# Minibinder design against an Asp23/Gls24 family protein

The binder covered an exposed strand, an adjoining loop and a neighbouring helical surface on its target, an Asp23/Gls24 family envelope stress response protein from Erysipelotrichaceae.

Target sequence: MAQDYVVLNEKNENGLIAINKTVFKSIAEISIDDIENAIRVPQARFTKPLTVKVDDNQLHITADIKVKYGANVAATCELVQNKIYENIVFMTGFKPADVTVNVIDFEI

Starting binder and initial lead: KQLTLVFRFVNPNGDDFDEIEDLVADAIASMEDFPGDDDSMKVYFERGEEDDELYIEIYIAIDVDDDDDDERFALEILASIIRYLRAQ

Backbone model:
């Protein structure tokens, strides 16, 4: 079941805490900006470089990035993936089901 | 750009919505770096009923510029609110 939010806790006497997908998108954006050799792809009419999906309360993040020419691609992707995962857990306490990082281009 | 945190409290004794609003106000007041009465943050409430359960939803929306520093600051605010509410 597709959702626009993630629920952090089981319903109890105090209710639920839900976090809108846009929060996770923002966390991912600042996370990519923290990795020196990773370059964020601007969102445009035909380009969705950052996708946040929630199905059955499972958080799936796909980030398309550019990598600086000459950088270690695999190392850069791992750093971005880890940064996104760690920041989401730190800020929200919710563990993403997966974080996928794709390199779509290189930049000089 | 707007970051939004949504809470839903489902309370079978839903007559106590004013206390829930006070709890959210206390969470916000507990943050030393919060902008105060500035227009960048909005809090609003929606009350409703679903499957014979009353609920209140709380929306906390922070308007940010395209500046990464403003976005980081807003995310730190939301993280602090989440932490406060989960500790209750």
């Amino acid at each position: 079941m597709a959702q626009d939010y993630v629920v952090l806790n089981e319903k109890n006497e105090n209710g639920l805490i839900a976090i809108n997908k846009t929060v996770f998108k923002s966390i991912a954006e600042i996370s990519i900006d923290d990795i020196e050799n990773a370059i964020r792809v601007p969102q445009a009419r035909f380009t969705k470089p950052l996708t946040v999906k929630v199905d059955d309360n499972q958080l799936h993040i796909t980030a398309d990035i550019k990598v600086k020419y000459g950088a270690n691609v695999a190392a850069t992707c791992e750093l971005v993936q880890n940064k996104i995962y760690e920041n989401i857990v730190f800020m929200t306490g919710f563990k993403p089901a997966d974080v996928t990082v794709n390199v779509i281009d290189f930049e000089i | 750009k707007q970051l939004t945190l949504v809470f839903r409290f489902v309370n079978p004794n839903g007559d106590d919505f004013d206390e829930i609003e006070d709890l959210v106000a206390d969470a916000i007041a507990s943050m030393e770096d919060f902008p105060g009465d500035d227009d960048s943050m909005k809090v609003y409430f929606e009350r409703g009923e679903e499957d014979d359960e009353l609920y209140i939803e709380i929306y906390i929306a922070i308007d940010v510029d395209d500046d990464d520093d403003d976005e980081r600051f807003a995310l730190e605010i939301l993280a602090s609110i989440i932490r406060y509410l989960r500790a209750q």

All structures and outcomes here reflect a computed view of the interface, not laboratory measurements.

## Step 1

The binder received isoleucine in place of Phe9, arginine in place of Glu53, valine in place of Ile82 and proline in place of Leu85. Phe9 had touched target Asn14, and Ile82 target Ile19 and Thr92. Predicted binding was reduced. Ile9 made only glancing contact and Val82 lost target Thr92, while proline may have distorted the second helix.

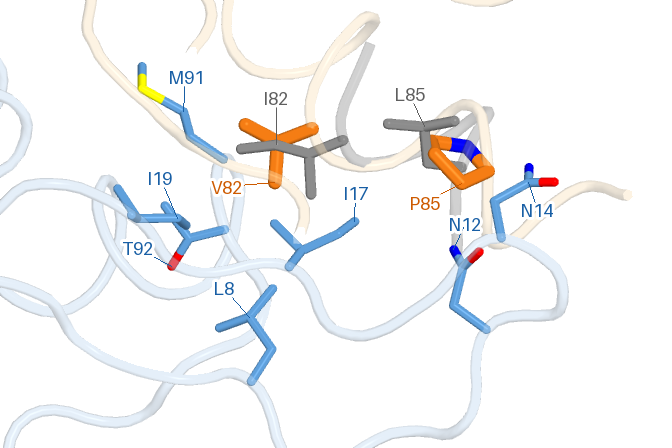
Valine in place of Ile82 and proline in place of Leu85 (old gray, new orange), near target Ile17, Ile19 and Thr92 (blue). Each close-up shows one of several predicted models, with close polar atoms joined by dashes; some don't hold up in repeat predictions, and the text doesn't count them.

## Step 2

Isoleucine went in place of Phe7, aspartate in place of Glu71, lysine in place of Arg72 and aspartate in place of Gln88. Phe7 had contacted target Ile17, Glu71 target Ser26, and Arg72 target Ile30 and Asp34. The modelled interface deteriorated. The binder shifted, and looser packing at position 7 and a lost hydrogen bond to target Ser26 probably contributed.

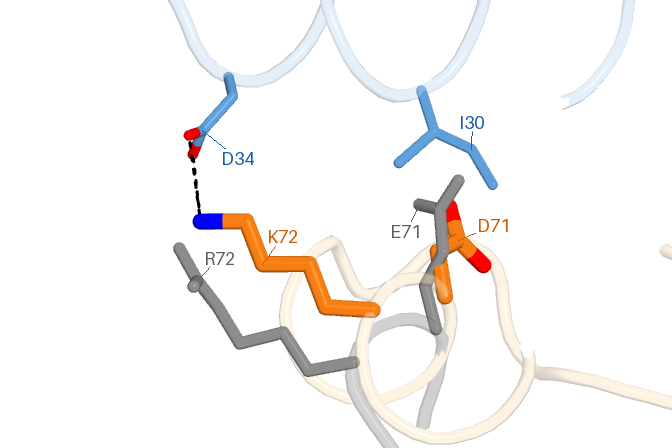
Lysine in place of Arg72 and aspartate in place of Glu71, near target Ile30 and Asp34.

## Step 3

This step put glutamine in place of Leu3, lysine in place of Val10, asparagine in place of Ile82 and valine in place of Arg86. Ile82 and Arg86 had both engaged target Thr92. The variant came out far behind in the prediction. It could not be placed reliably, perhaps because polar Asn82 suited hydrophobic target Ile19 poorly.

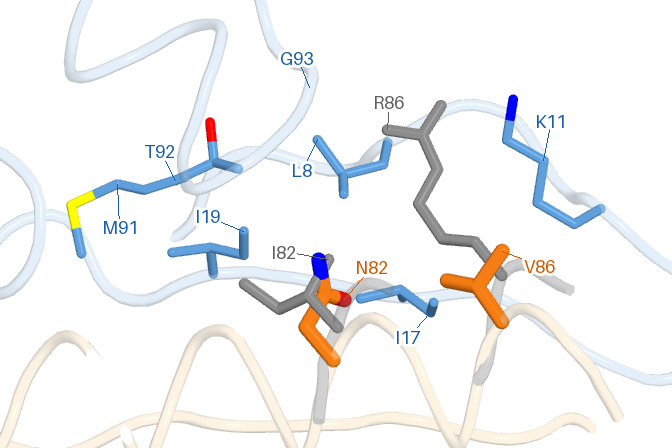
Valine in place of Arg86 and asparagine in place of Ile82, near target Ile19 and Thr92.

## Step 4

Asparagine was tried in place of Glu53, which lacked a steady partner, with valine in place of Ala79, which touched target Met91. Predicted binding was essentially unchanged, and the current lead stayed. Val79 met the same methionine, suggesting room for a slightly larger side chain.

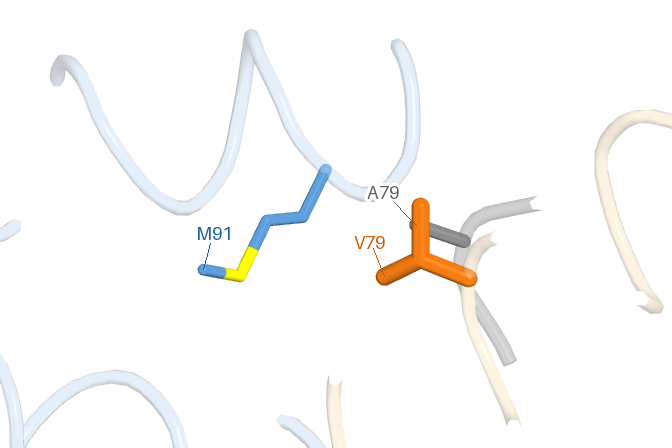
Valine in place of Ala79, beside target Met91.

## Step 5

The first strand took lysine in place of Leu5 and tryptophan in place of Phe9, whose target partners had been Ile19 and Asn14. The pair was expected to reduce affinity. Lys5 hydrogen-bonded to target Ser26 and Trp9 reached target Ile17, apparently too little to offset losing leucine's hydrophobic contact.

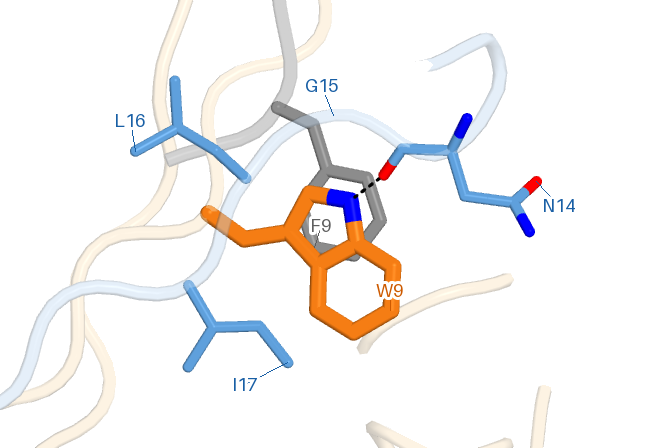
Tryptophan in place of Phe9, near target Asn14 and Ile17.

## Step 6

The changes were serine in place of both Phe7 and Leu75, glutamine in place of Glu53 and phenylalanine in place of Leu85. Phe7 had rested against target Ile17, and Leu75 against target Ser26, Ile27 and Ile30. Predicted binding was sharply reduced. No dependable arrangement emerged, plausibly because the small, polar serines removed two hydrophobic anchors.

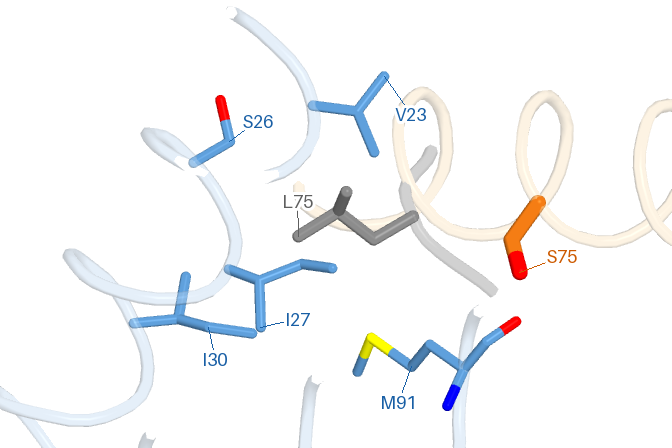
Serine in place of Leu75, overlaid on the earlier pose near target Ser26, Ile27 and Ile30.

## Step 7

Tryptophan went in place of Phe7 and Arg8, and glycine in place of Glu71 and Ala79. Their respective target partners had included Ile17, Leu16, Ser26 and Met91. This design fell behind in the prediction. Trp7 covered target Ile17 and Ile19, and Trp8 target Tyr5 and Ala18, but the glycines surrendered contacts and may have loosened the helix.

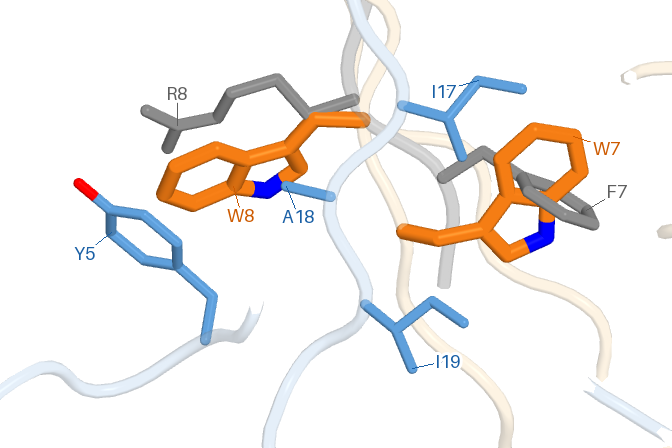
Tryptophan in place of Arg8 and Phe7, near target Tyr5, Ile17, Ala18 and Ile19.

## Step 8

Glutamine stood in place of Arg8, whose backbone had paired with target Leu16, and alanine in place of Ile82, which had touched target Ile19 and Thr92. The modelled interface deteriorated severely. The binder's position became uncertain, possibly because alanine was too small for that hydrophobic site.

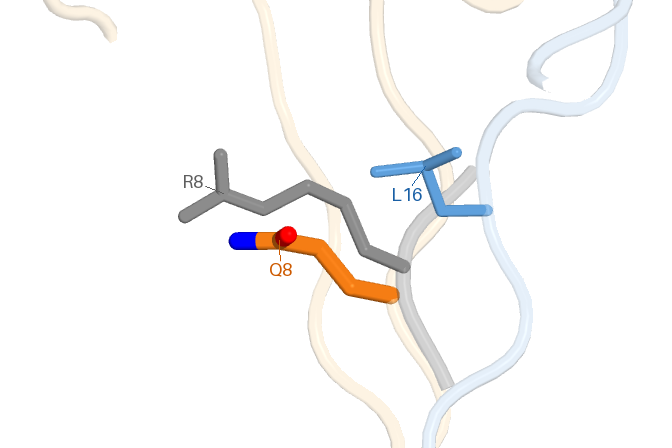
Glutamine in place of Arg8, beside target Leu16.

## Step 9

Next came tryptophan in place of Arg8, the backbone partner of target Leu16, and valine in place of Asp15, which had no lasting contact. Predicted binding improved, making this the current lead. Trp8 lay against target Tyr5 and paired its backbone with target Ala18, suggesting a more favorable strand alignment. Val15 only grazed target Asn14, though its contribution was not isolated.

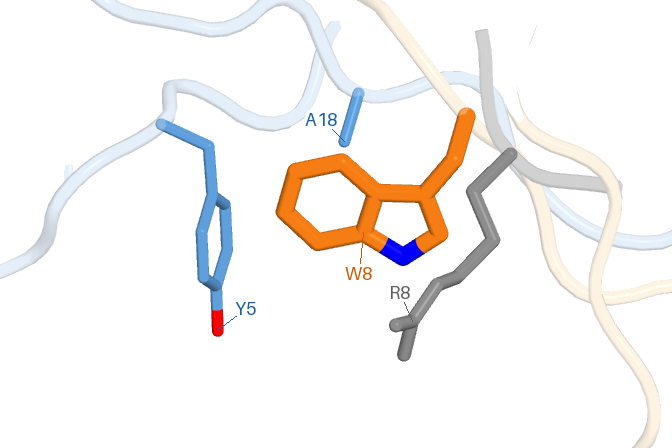
Tryptophan in place of Arg8, near target Tyr5 and Ala18.

## Step 10

Arginine returned in place of Trp8, with glutamate in place of Asn11. Trp8 had touched target Tyr5 and Ala18, and Asn11 target Asn14. The combination was expected to reduce affinity greatly. Arg8 paired with target Leu16 again, Glu11 found no partner, and Val6 lost its backbone bond to target Asn20. The strand had apparently slipped back.

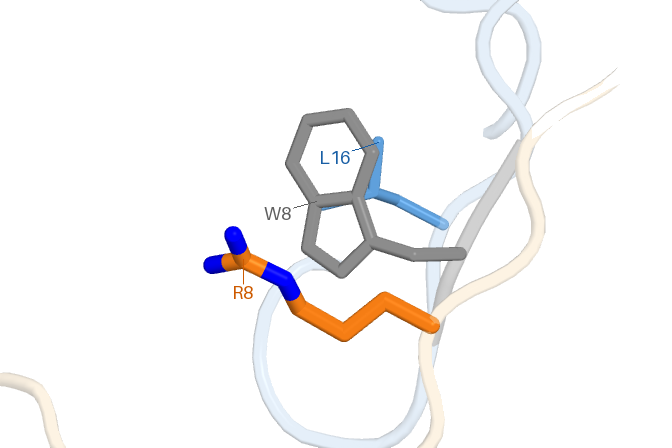
Arginine in place of Trp8, beside target Leu16.

## Step 11

Arginine in place of Trp8 was now combined with serine in place of Val6. Trp8 had contacted target Tyr5 and Ala18, and Val6 target Asn20. The design came out ahead in the prediction and became the current lead. Backbone pairing held, Ser6 added a hydrogen bond to target Asn20, and Arg8 and Glu57 both bonded to target Tyr5. This polar network probably steadied the alignment.

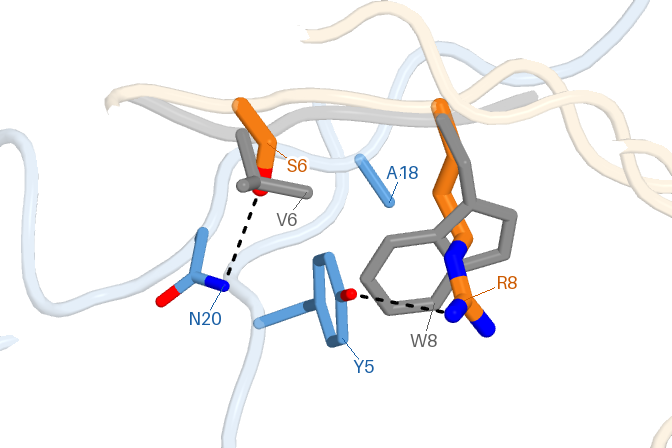
Arginine in place of Trp8 and serine in place of Val6, near target Tyr5, Ala18 and Asn20.

## Step 12

The binder took methionine in place of Phe7 and lysine in place of Ile20, neighbours of target Ile19 and Asn14 respectively. Predicted binding declined. Both new residues kept those partners, but Phe9 lost target Asn14 and Leu85 lost target Asn12, hinting at a poorer fit against the loop.

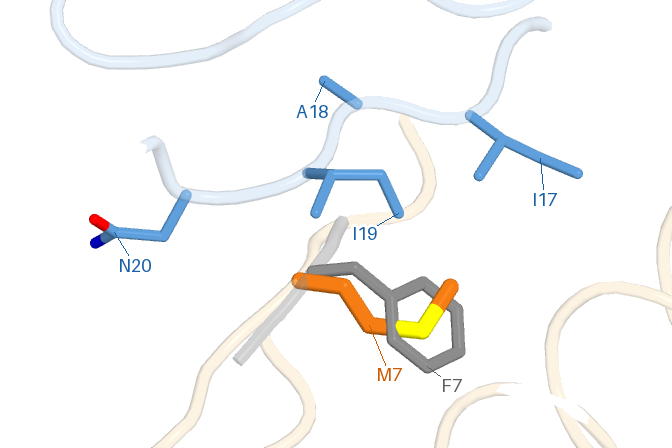
Methionine in place of Phe7, near target Ile17 and Ile19.

## Step 13

Isoleucine went in place of Val15, which had brushed target Asn14, and aspartate in place of Glu57, which had hydrogen-bonded to target Tyr5. The modelled interface worsened. Neither new residue held a contact, and the side-chain hydrogen bonds of Ser6 and Arg8 disappeared. Aspartate was probably too short to support the network.

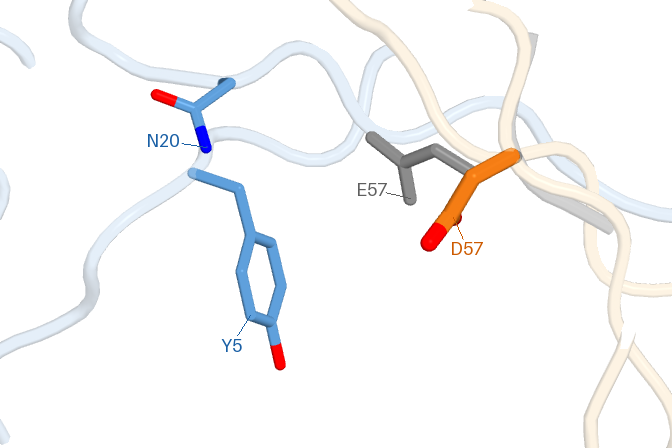
Aspartate in place of Glu57, near target Tyr5 and Asn20.

## Step 14

This variant carried tyrosine in place of Phe7, phenylalanine in place of Arg8, asparagine in place of Val10 and valine in place of Arg83. The first three had engaged target Ile19, Ala18 and Leu16 respectively. It trailed the current lead in the prediction. The binder moved, Phe8 paired with target Leu16 and Ser6 lost target Asn20, again suggesting strand slippage.

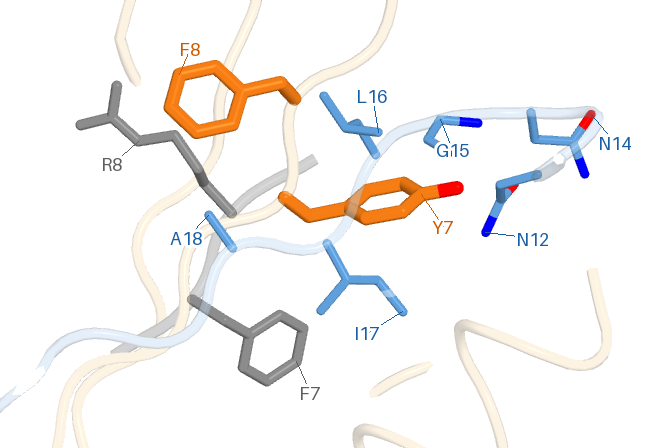
Tyrosine in place of Phe7 and phenylalanine in place of Arg8, near target Gly15, Leu16 and Ile17.

## Step 15

Lysine was put in place of Arg8, which had hydrogen-bonded to target Tyr5, and tyrosine in place of Leu75, which had touched target Ser26, Ile27 and Ile30. Predicted binding fell steeply. Lys8 lacked that bond, and although Tyr75 also reached target Met91, Glu71 lost its bond to target Ser26. Crowding by tyrosine, the weakened network or both may have been responsible.

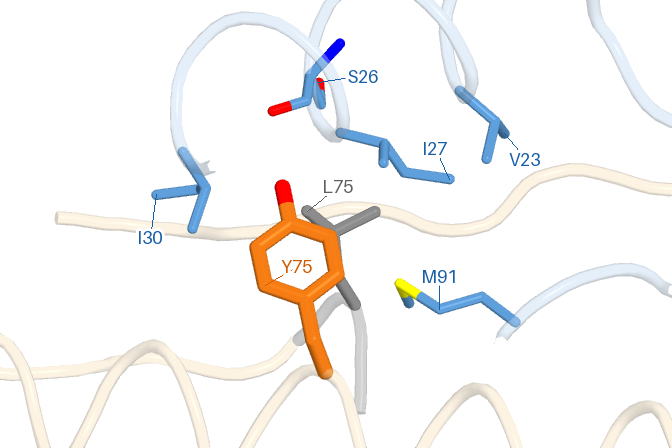
Tyrosine in place of Leu75, near target Ser26, Ile27, Ile30 and Met91.

## Step 16

Leucine went in place of both Val10 and Ile82, tyrosine in place of Arg72 and phenylalanine in place of Leu78. Their respective target partners had been Leu16, Ile19, Ile30 with Asp34, and Val23. Together the changes were expected to enhance affinity, and all were kept. Leu10 added target Ala18, Leu82 reached target Thr92, and Phe78 stayed on target Val23. Tyr72 gave up a salt bridge but spanned target Ile30 and Met91. Broader hydrophobic packing probably helped, though no single change could be credited.

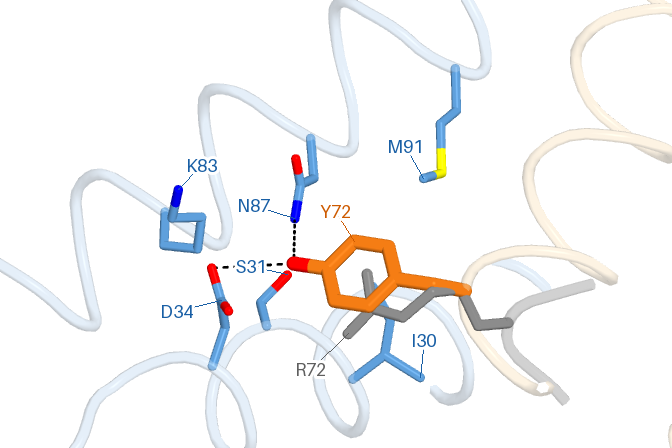
Tyrosine in place of Arg72, near target Ile30, Asp34 and Met91.

## The final design and the target's preferences

The step 16 design was the best overall, far ahead of the start in the prediction, with a confidently modelled interface. It carried forward Ser6, Leu10, Val15, Tyr72, Phe78 and Leu82.

Final sequence: KQLTLSFRFLNPNGVDFDEIEDLVADAIASMEDFPGDDDSMKVYFERGEEDDELYIEIYIAIDVDDDDDDEYFALEIFASILRYLRAQ

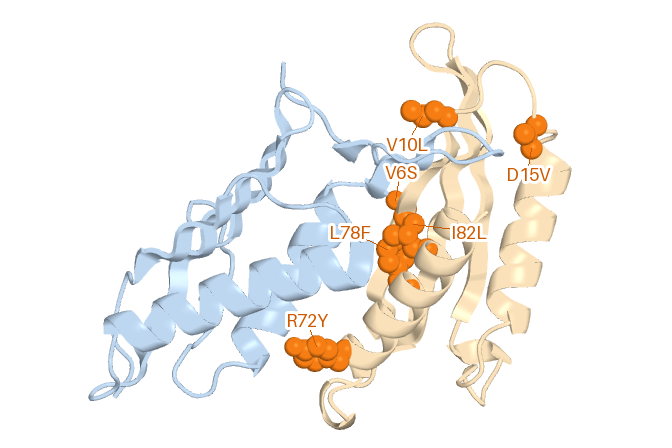
The final complex, with the target pale blue, the binder pale orange and side chains differing from the start as orange spheres.

The predictions favored a binder strand whose positions 6, 8 and 10 paired with target Asn20, Ala18 and Leu16. Small, polar Ser6 and the long side chains of Arg8 and Glu57 supplied hydrogen bonds to target Asn20 and Tyr5, while Leu5, Phe7 and Phe9 provided hydrophobic packing.

On the binder's second helix, they favored aromatic residues at 72 and 78 and leucines at 75 and 82, covering target Ile19, Val23, Ile27, Ile30 and Met91. They argued against small or polar residues at 82, serine or tyrosine at 75, helix-breaking glycine or proline, a shortened side chain at 57 and replacement of Phe7, although each was tested only alongside other changes.